Designing a minibinder against a Cuniculiplasma Toprim domain

The site on this Toprim domain-containing protein from Cuniculiplasma mixes aromatic and aliphatic side chains with charged groups and loop backbone. A binder has to cover the oily surface without leaving polar groups buried and unpaired. All structures and outcomes described here are computed, and none is measured.

Target sequence: MEPIIVEGDHDVKALREVGITGEIIKINQGISIENFCSRISSQYSKVILLTDFDRKGNELQSKISEILQSYGCKINSRFWYFIDHSFKIKSVEDLPWLLQENQ

Starting binder, 93 residues: SLKKLIRKLIKEAKKYMEDDKEIDDDAFFDSAFEILEEAKEEEDDDDDDDDDSELFFLLLKLLLYQAFFLLIQEIREIFRSRIEEIEEILEEA

Structure prediction before any mutation:
Amino acid sequence: MEPIIVEGDHDVKALREVGITGEIIKINQGISIENFCSRISSQYSKVILLTDFDRKGNELQSKISEILQSYGCKINSRFWYFIDHSFKIKSVEDLPWLLQENQ
Amino acid sequence: SLKKLIRKLIKEAKKYMEDDKEIDDDAFFDSAFEILEEAKEEEDDDDDDDDDSELFFLLLKLLLYQAFFLLIQEIREIFRSRIEEIEEILEEA
Repeated sequence: MEPIIVEGDHDVKALREVGITGEIIKINQGISIENFCSRISSQYSKVILLTDFDRKGNELQSKISEILQSYGCKINSRFWYFIDHSFKIKSVEDLPWLLQENQ
Repeated sequence: SLKKLIRKLIKEAKKYMEDDKEIDDDAFFDSAFEILEEAKEEEDDDDDDDDDSELFFLLLKLLLYQAFFLLIQEIREIFRSRIEEIEEILEEA
């Protein structure tokens, strides 16, 4: 199963709360985006990229996709695009609210 | 109607669960966007029922569950339970 790349700790928690059990990787702010993408591409041939849906998240989605593609890593952006166009949330952190039985 | 679209989606999802098939991500999302566009047209057709916004949200929620639990994790038990809850909501509405 491909790892899911997210922005921060709260996004990891949100995905765990909705029941995701696979590998989730945070974008490492302690290194450059290019170094982060280099490390990802050395470990994985394909990833799911799920940044937030605000302006910063849109910029990260594009930038990371471009760099990972330059290293030959395949990016699945279909989950991001579907959520961005279907819901009015700004963060992956909001997903438990969307998916919980209580609303 | 939105109920018809939701029932159609549930029926298709049940076939995937029974066949234990691997689902193509591109085919899933292409179909999901077609269903979403049809659902937006149904909502706009002024069915005059206040439940349309709730049914539209239910459809979106079902699609998101399919994406996470059929495509990524293949956790049939969680998805089946959510399908049953949605079917009960649909019958009571």

Substitutions always refer to the binder. Each mutant is built on, and compared with, the best design so far, called the baseline.

1. A67→N + Q73→R. A67 in helix 3 rests on target F79, and loop residue Q73 hydrogen-bonds to target G19 and T21. Predicted affinity decreases sharply. The mutant has no reliable bound pose, so the cause is uncertain, though losing the Q73 hydrogen bonds may contribute.

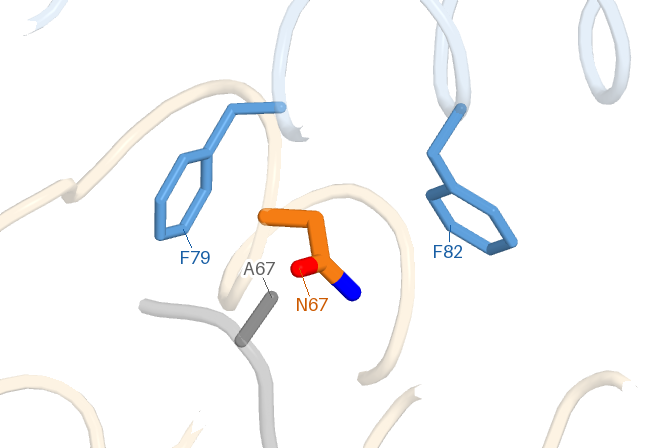
A67→N laid onto the baseline pose near target F79 and F82, with the old side chain gray, the new one orange and target residues blue. These views use one predicted model apiece and draw its polar contacts as dashes; only those that persist from model to model count as bonds in the text.

2. D25→E + L60→M + I72→D + E74→D. D25 hydrogen-bonds to target N76, L60 lies on target S86 and F87, and I72 meets target M1, I48 and F79. E74 has no lasting contact. The set is predicted to be strongly beneficial and becomes the baseline. In a shifted pose, E25 keeps N76, M60 touches F87 and Q103, and D74 grazes T21. D72 hydrogen-bonds to target T21 and the G22 backbone. A carboxylate suits backbone amides and may anchor this loop, but its share of the gain is not isolated.

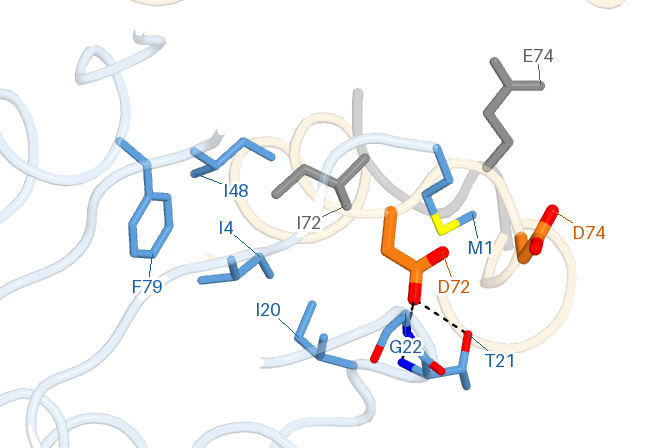
I72→D and E74→D near target I20, T21, G22 and F79.

3. A32→L + Y65→M. A32 in helix 2 touches target F82, and Y65 in helix 3 lies against target L99. Predicted affinity decreases greatly. Both new residues keep those partners, but binder L36 loses target F82 and binder F57 loses target E101. The contacts do not reveal which substitution is responsible.

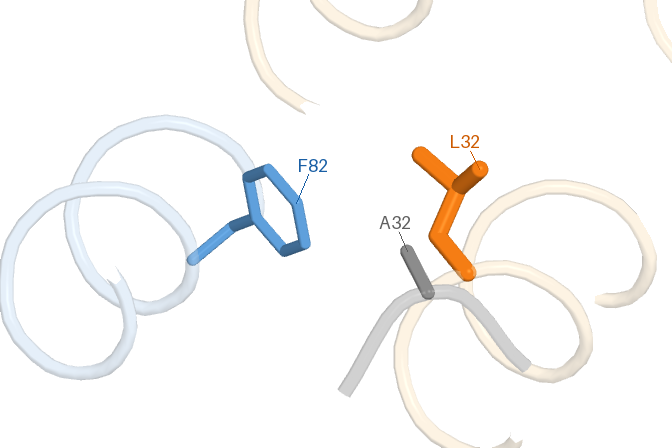
A32→L beside target F82.

4. D26→V + A32→Y + F57→K + A67→G. D26 forms a salt bridge with target R78, A32 and A67 touch target F82, and F57 covers target L99, Q100 and E101. This mutant is predicted to be highly deleterious. Y32 still meets F82, but V26 loses the target, and K57 and G67 only skim it. Giving up a charge pair and nonpolar packing together is the likely cost.

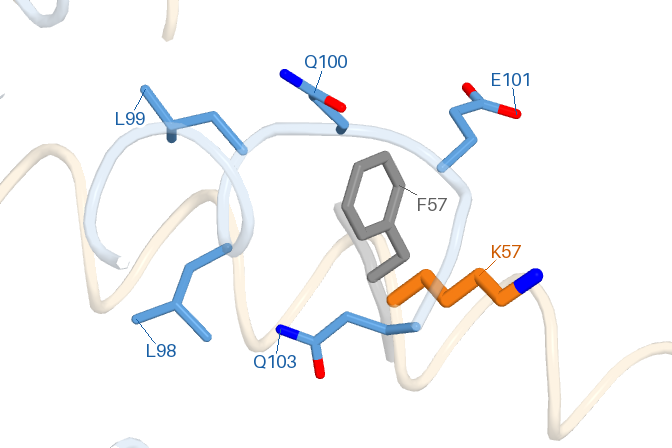
F57→K near target L99, Q100, E101 and Q103.

5. E25→G + I78→V + R82→Y. E25 hydrogen-bonds to target N76. In binder helix 4, I78 grazes target G19 and R82 hydrogen-bonds to the backbone of target V18. A large decrease in affinity is predicted. No dependable pose emerges, perhaps because two polar anchors go at once and glycine loosens helix 2.

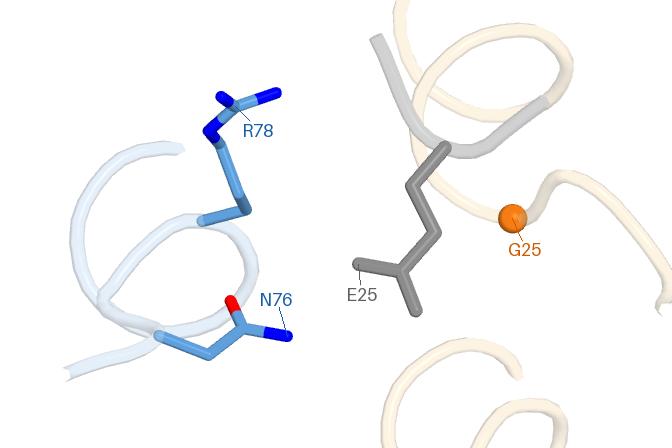
E25→G laid onto the baseline pose near target N76 and R78.

6. F29→Q + F57→H + A67→Q. F29 sits against target R78, F79 and F82, A67 touches the same two rings, and F57 covers target L99 to E101. The predicted effect is neutral, so the baseline stays. Q29 hydrogen-bonds to the R78 backbone, H57 meets target Q103, and Q67 lies along both rings. New hydrogen bonds, including one from binder K40 to target H85, may offset the lost aromatic packing.

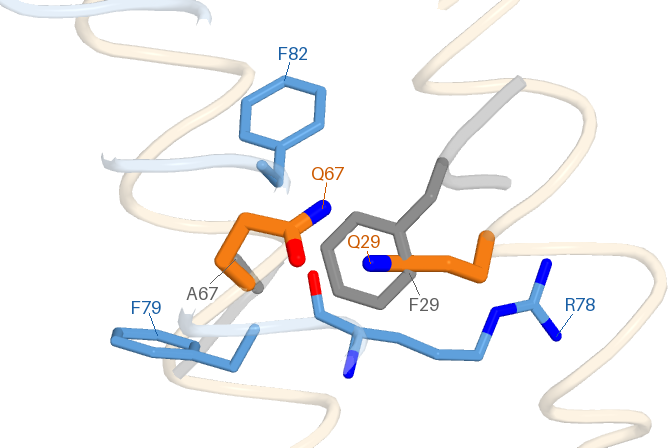
F29→Q and A67→Q near target R78, F79 and F82.

7. M60→G + L64→A + R82→F. M60 touches target F87 and Q103, L64 nestles among target F87, L98 and L99, and binder R82 bonds to the target V18 backbone. Predicted affinity decreases steeply. G60 hardly reaches F87, A64 keeps only F87, and the new phenylalanine has no stable partner. The shorter side chains probably leave this hydrophobic patch underfilled.

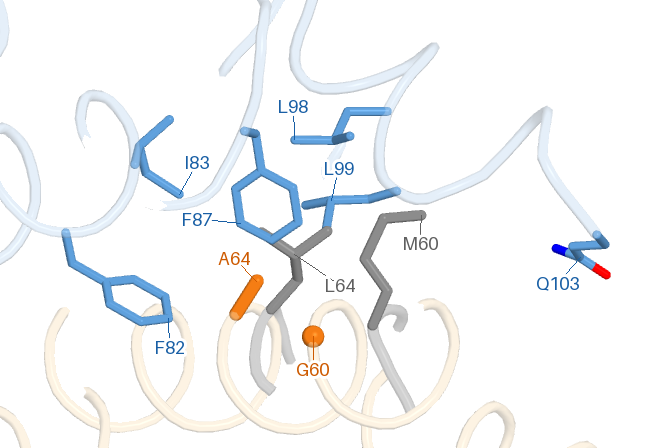
L64→A and M60→G near target F87, L98 and L99.

8. A32→L + L36→R + F68→L. A32 and L36 both touch target F82, and F68 contacts target V18, F79 and L99. The combination is predicted to be beneficial and is carried forward. L32 stays on F82, R36 hydrogen-bonds to the target S86 backbone, and L68 trades L99 for target I20. The added bond or the new leucine fit could explain the gain. A32→L, also in mutant 3, is evidently tolerated in this company.

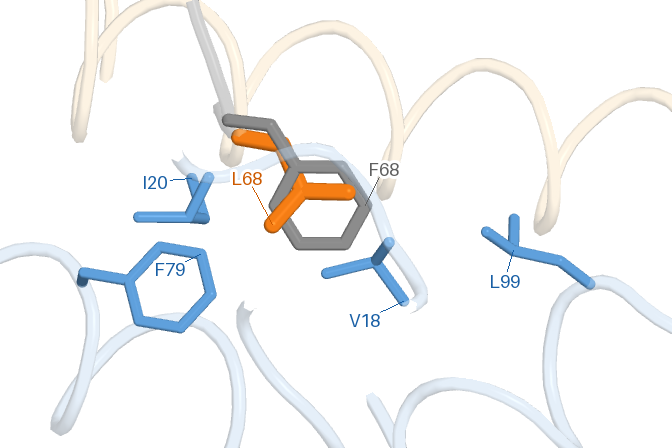
F68→L among target V18, I20, F79 and L99.

9. F29→W + L32→Q + L63→M + L71→W. F29, L32 and L63 all contact target F82, while L71 sits in a pocket of target I4, I20, I48 and F79. The outcome is predicted to be strongly deleterious. W29 and M63 keep their partners, Q32 loses F82, and W71 reaches target L50 but leaves I20. The bulky indoles may disturb the fit, and glutamine removes nonpolar cover.

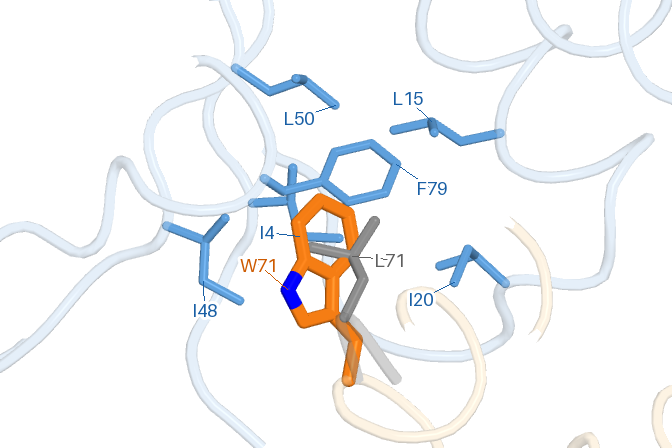
L71→W among target I4, I20, I48, L50 and F79.

10. K40→R + I83→V. K40 in helix 2 only brushes target H85, and binder I83 has no regular target contact. Predicted affinity increases, making this the new baseline. R40 hydrogen-bonds to the H85 backbone, while V83 stays off the interface. The guanidinium, a good donor to carbonyl oxygens, is the likelier cause, although it is not tested alone.

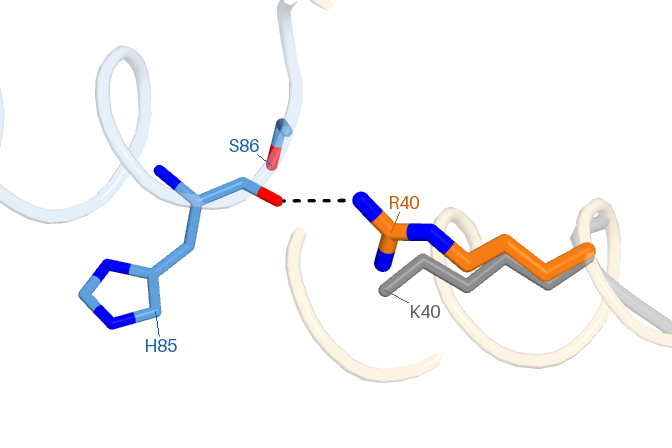
K40→R beside target H85 and S86.

11. E25→R + L64→E. E25 bonds to target N76, and L64 lies among target F87, L98 and L99. Affinity is predicted to decrease drastically. The model cannot place the binder with confidence. Burying a carboxylate in an oily patch is probably costly, and R25 would bring positive charge near target R78.

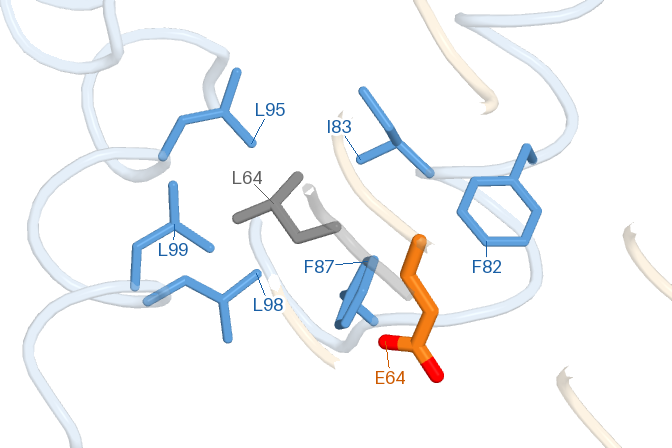
L64→E near target F87, L95, L98 and L99.

12. Y65→M + I78→K. Y65 rests on target L99, and binder I78 has no persistent contact. The pair is predicted to be very deleterious. M65 scarcely meets L99, K78 grazes target G19, and binder F57 loses target L99 to E101. The tyrosine ring may support this edge of the interface.

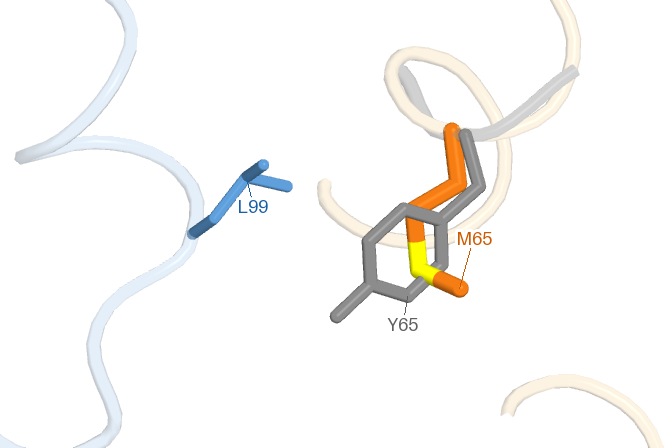
Y65→M beside target L99.

13. D20→A + I78→K. Neither binder D20, in a loop, nor binder I78 holds a steady contact. Predicted affinity is essentially unchanged, and the baseline is kept. A20 stays clear of the target, and K78 rests on target G19. Since lysine is tolerated here, Y65→M becomes the main suspect in mutant 12.

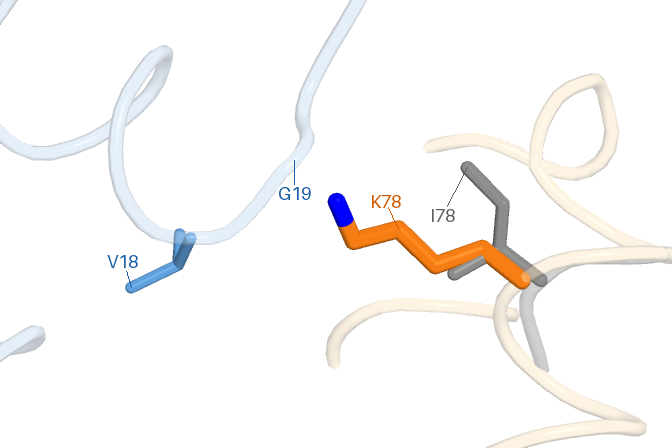
I78→K near target V18 and G19.

14. D26→F + R40→K + M60→R + L71→F. D26 pairs with target R78, R40 bonds to target H85, M60 touches target F87, and L71 fills the pocket by target I4 and I20. A large, deleterious effect is predicted. F26 lies on R78 without a salt bridge, K40 lets go, and F71 leaves I4 and I20 for target N76 and R78. R60 gains a bond to the target L98 backbone, apparently too little to compensate.

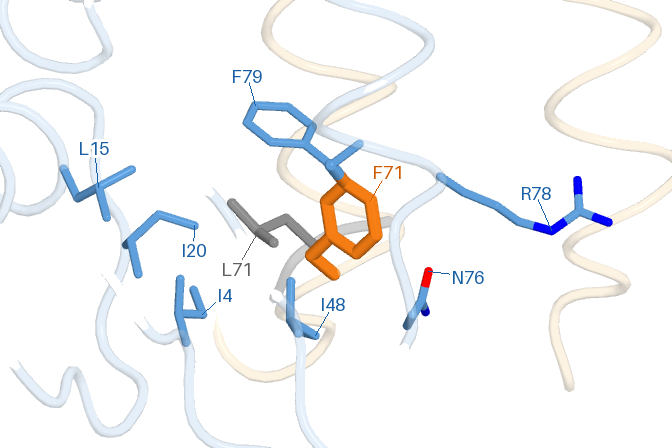
L71→F near target I4, I20, I48, N76, R78 and F79.

15. L68→M + D74→P. L68 contacts target V18, I20 and F79, and loop residue D74 grazes target T21. Predicted affinity decreases substantially. M68 loses I20, while P74 still just brushes T21. Methionine may fit less snugly, or proline may distort the loop carrying binder D72.

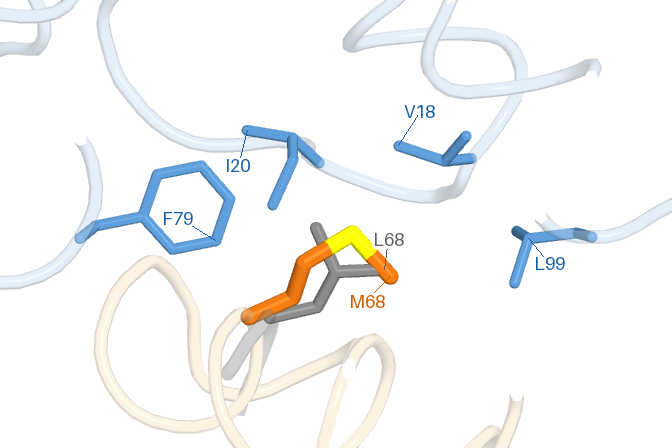
L68→M among target V18, I20, F79 and L99.

16. K15→D + L58→A + L71→I. K15 and L58 lack regular target contacts, and L71 touches target I4, I20, I48 and F79. This mutant is predicted to be neutral and is not adopted. D15 and A58 remain uninvolved, and I71 keeps every partner but I4. The pocket seems to accept a branched aliphatic residue of the same size.

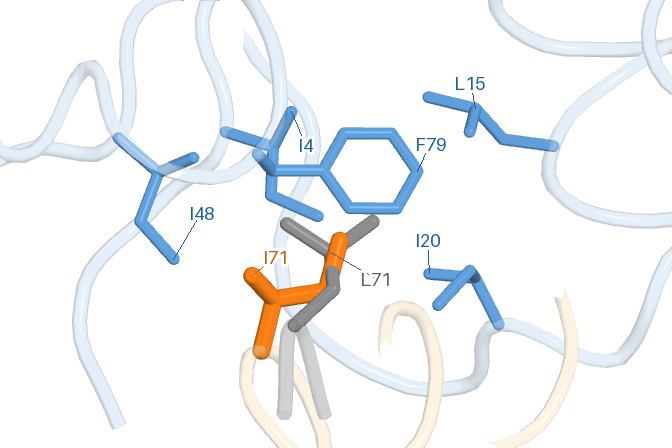
L71→I among target I4, I20, I48 and F79.

17. L58→A + Y65→M + E77→D. Of the three, only Y65 has a steady partner, target L99. Predicted affinity decreases. M65 still touches L99 and the other two stay off the target, but binder F57 loses target L99 and Q100. L58→A is tolerated in mutant 16, whereas every mutant with Y65→M fares worse and loses F57 contacts, which again points to the tyrosine.

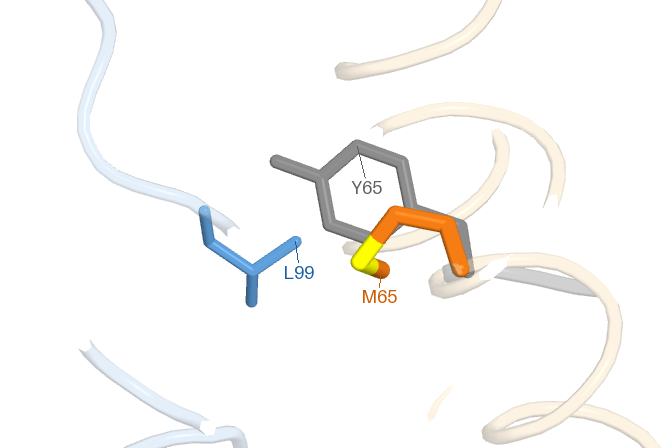
Y65→M next to target L99.

18. A67→W + D72→W. A67 touches target F79 and F82, and D72 hydrogen-bonds to target T21 and G22. The change is predicted to be severely deleterious. No credible pose remains. W72 cannot reproduce the carboxylate's bonds, and W67 may be too bulky for a position that tolerates glutamine in mutant 6.

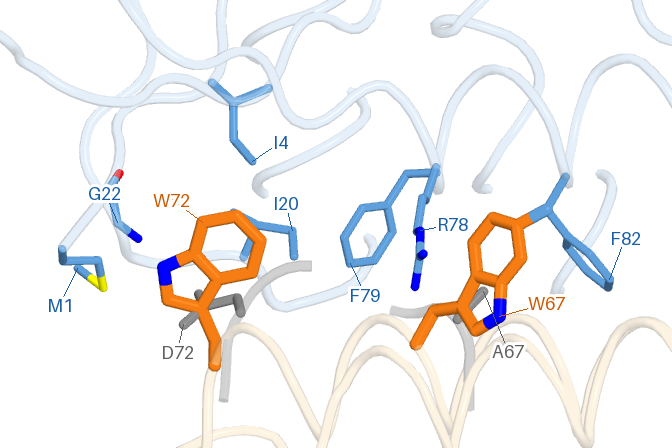
D72→W and A67→W near target I20, G22, F79 and F82.

The best design is mutant 10, which also carries the substitutions of mutants 2 and 8. Its interface is modelled with confidence, and its predicted affinity is far above that of the start.

Final sequence: SLKKLIRKLIKEAKKYMEDDKEIDEDAFFDSLFEIREEAREEEDDDDDDDDDSELFFLLMKLLLYQALFLLDQDIREIFRSRVEEIEEILEEA

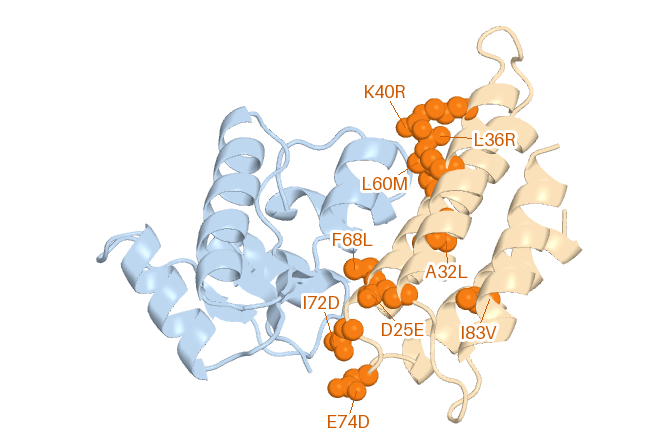
The final complex, with the target pale blue, the binder pale orange and side chains that differ from the start as orange spheres.

The predictions favor a nonpolar center ringed by polar anchors, though most positions are tested only in combination. Binder F29, L32, F33, L63 and A67 cover the target helix bearing F79 and F82, with some tolerance for glutamine at 29 and 67. Binder M60 and L64 supply nonpolar bulk at target F87, and Y65 and F57 cover target L99. By target I20, branched aliphatic residues are favored: leucine at binder 68, and leucine or isoleucine at 71.

Around the rim, the predictions favor binder carboxylates at 25 for target N76, at 26 and 30 for target R78, and at 72 for target T21 and G22. Arginines at binder 36, 40 and 82 reach the backbone of target S86, H85 and V18. They disfavor mutants that shrink or charge binder 64, put aromatic rings at 71, replace Y65 with methionine, or remove the polar anchors without compensation.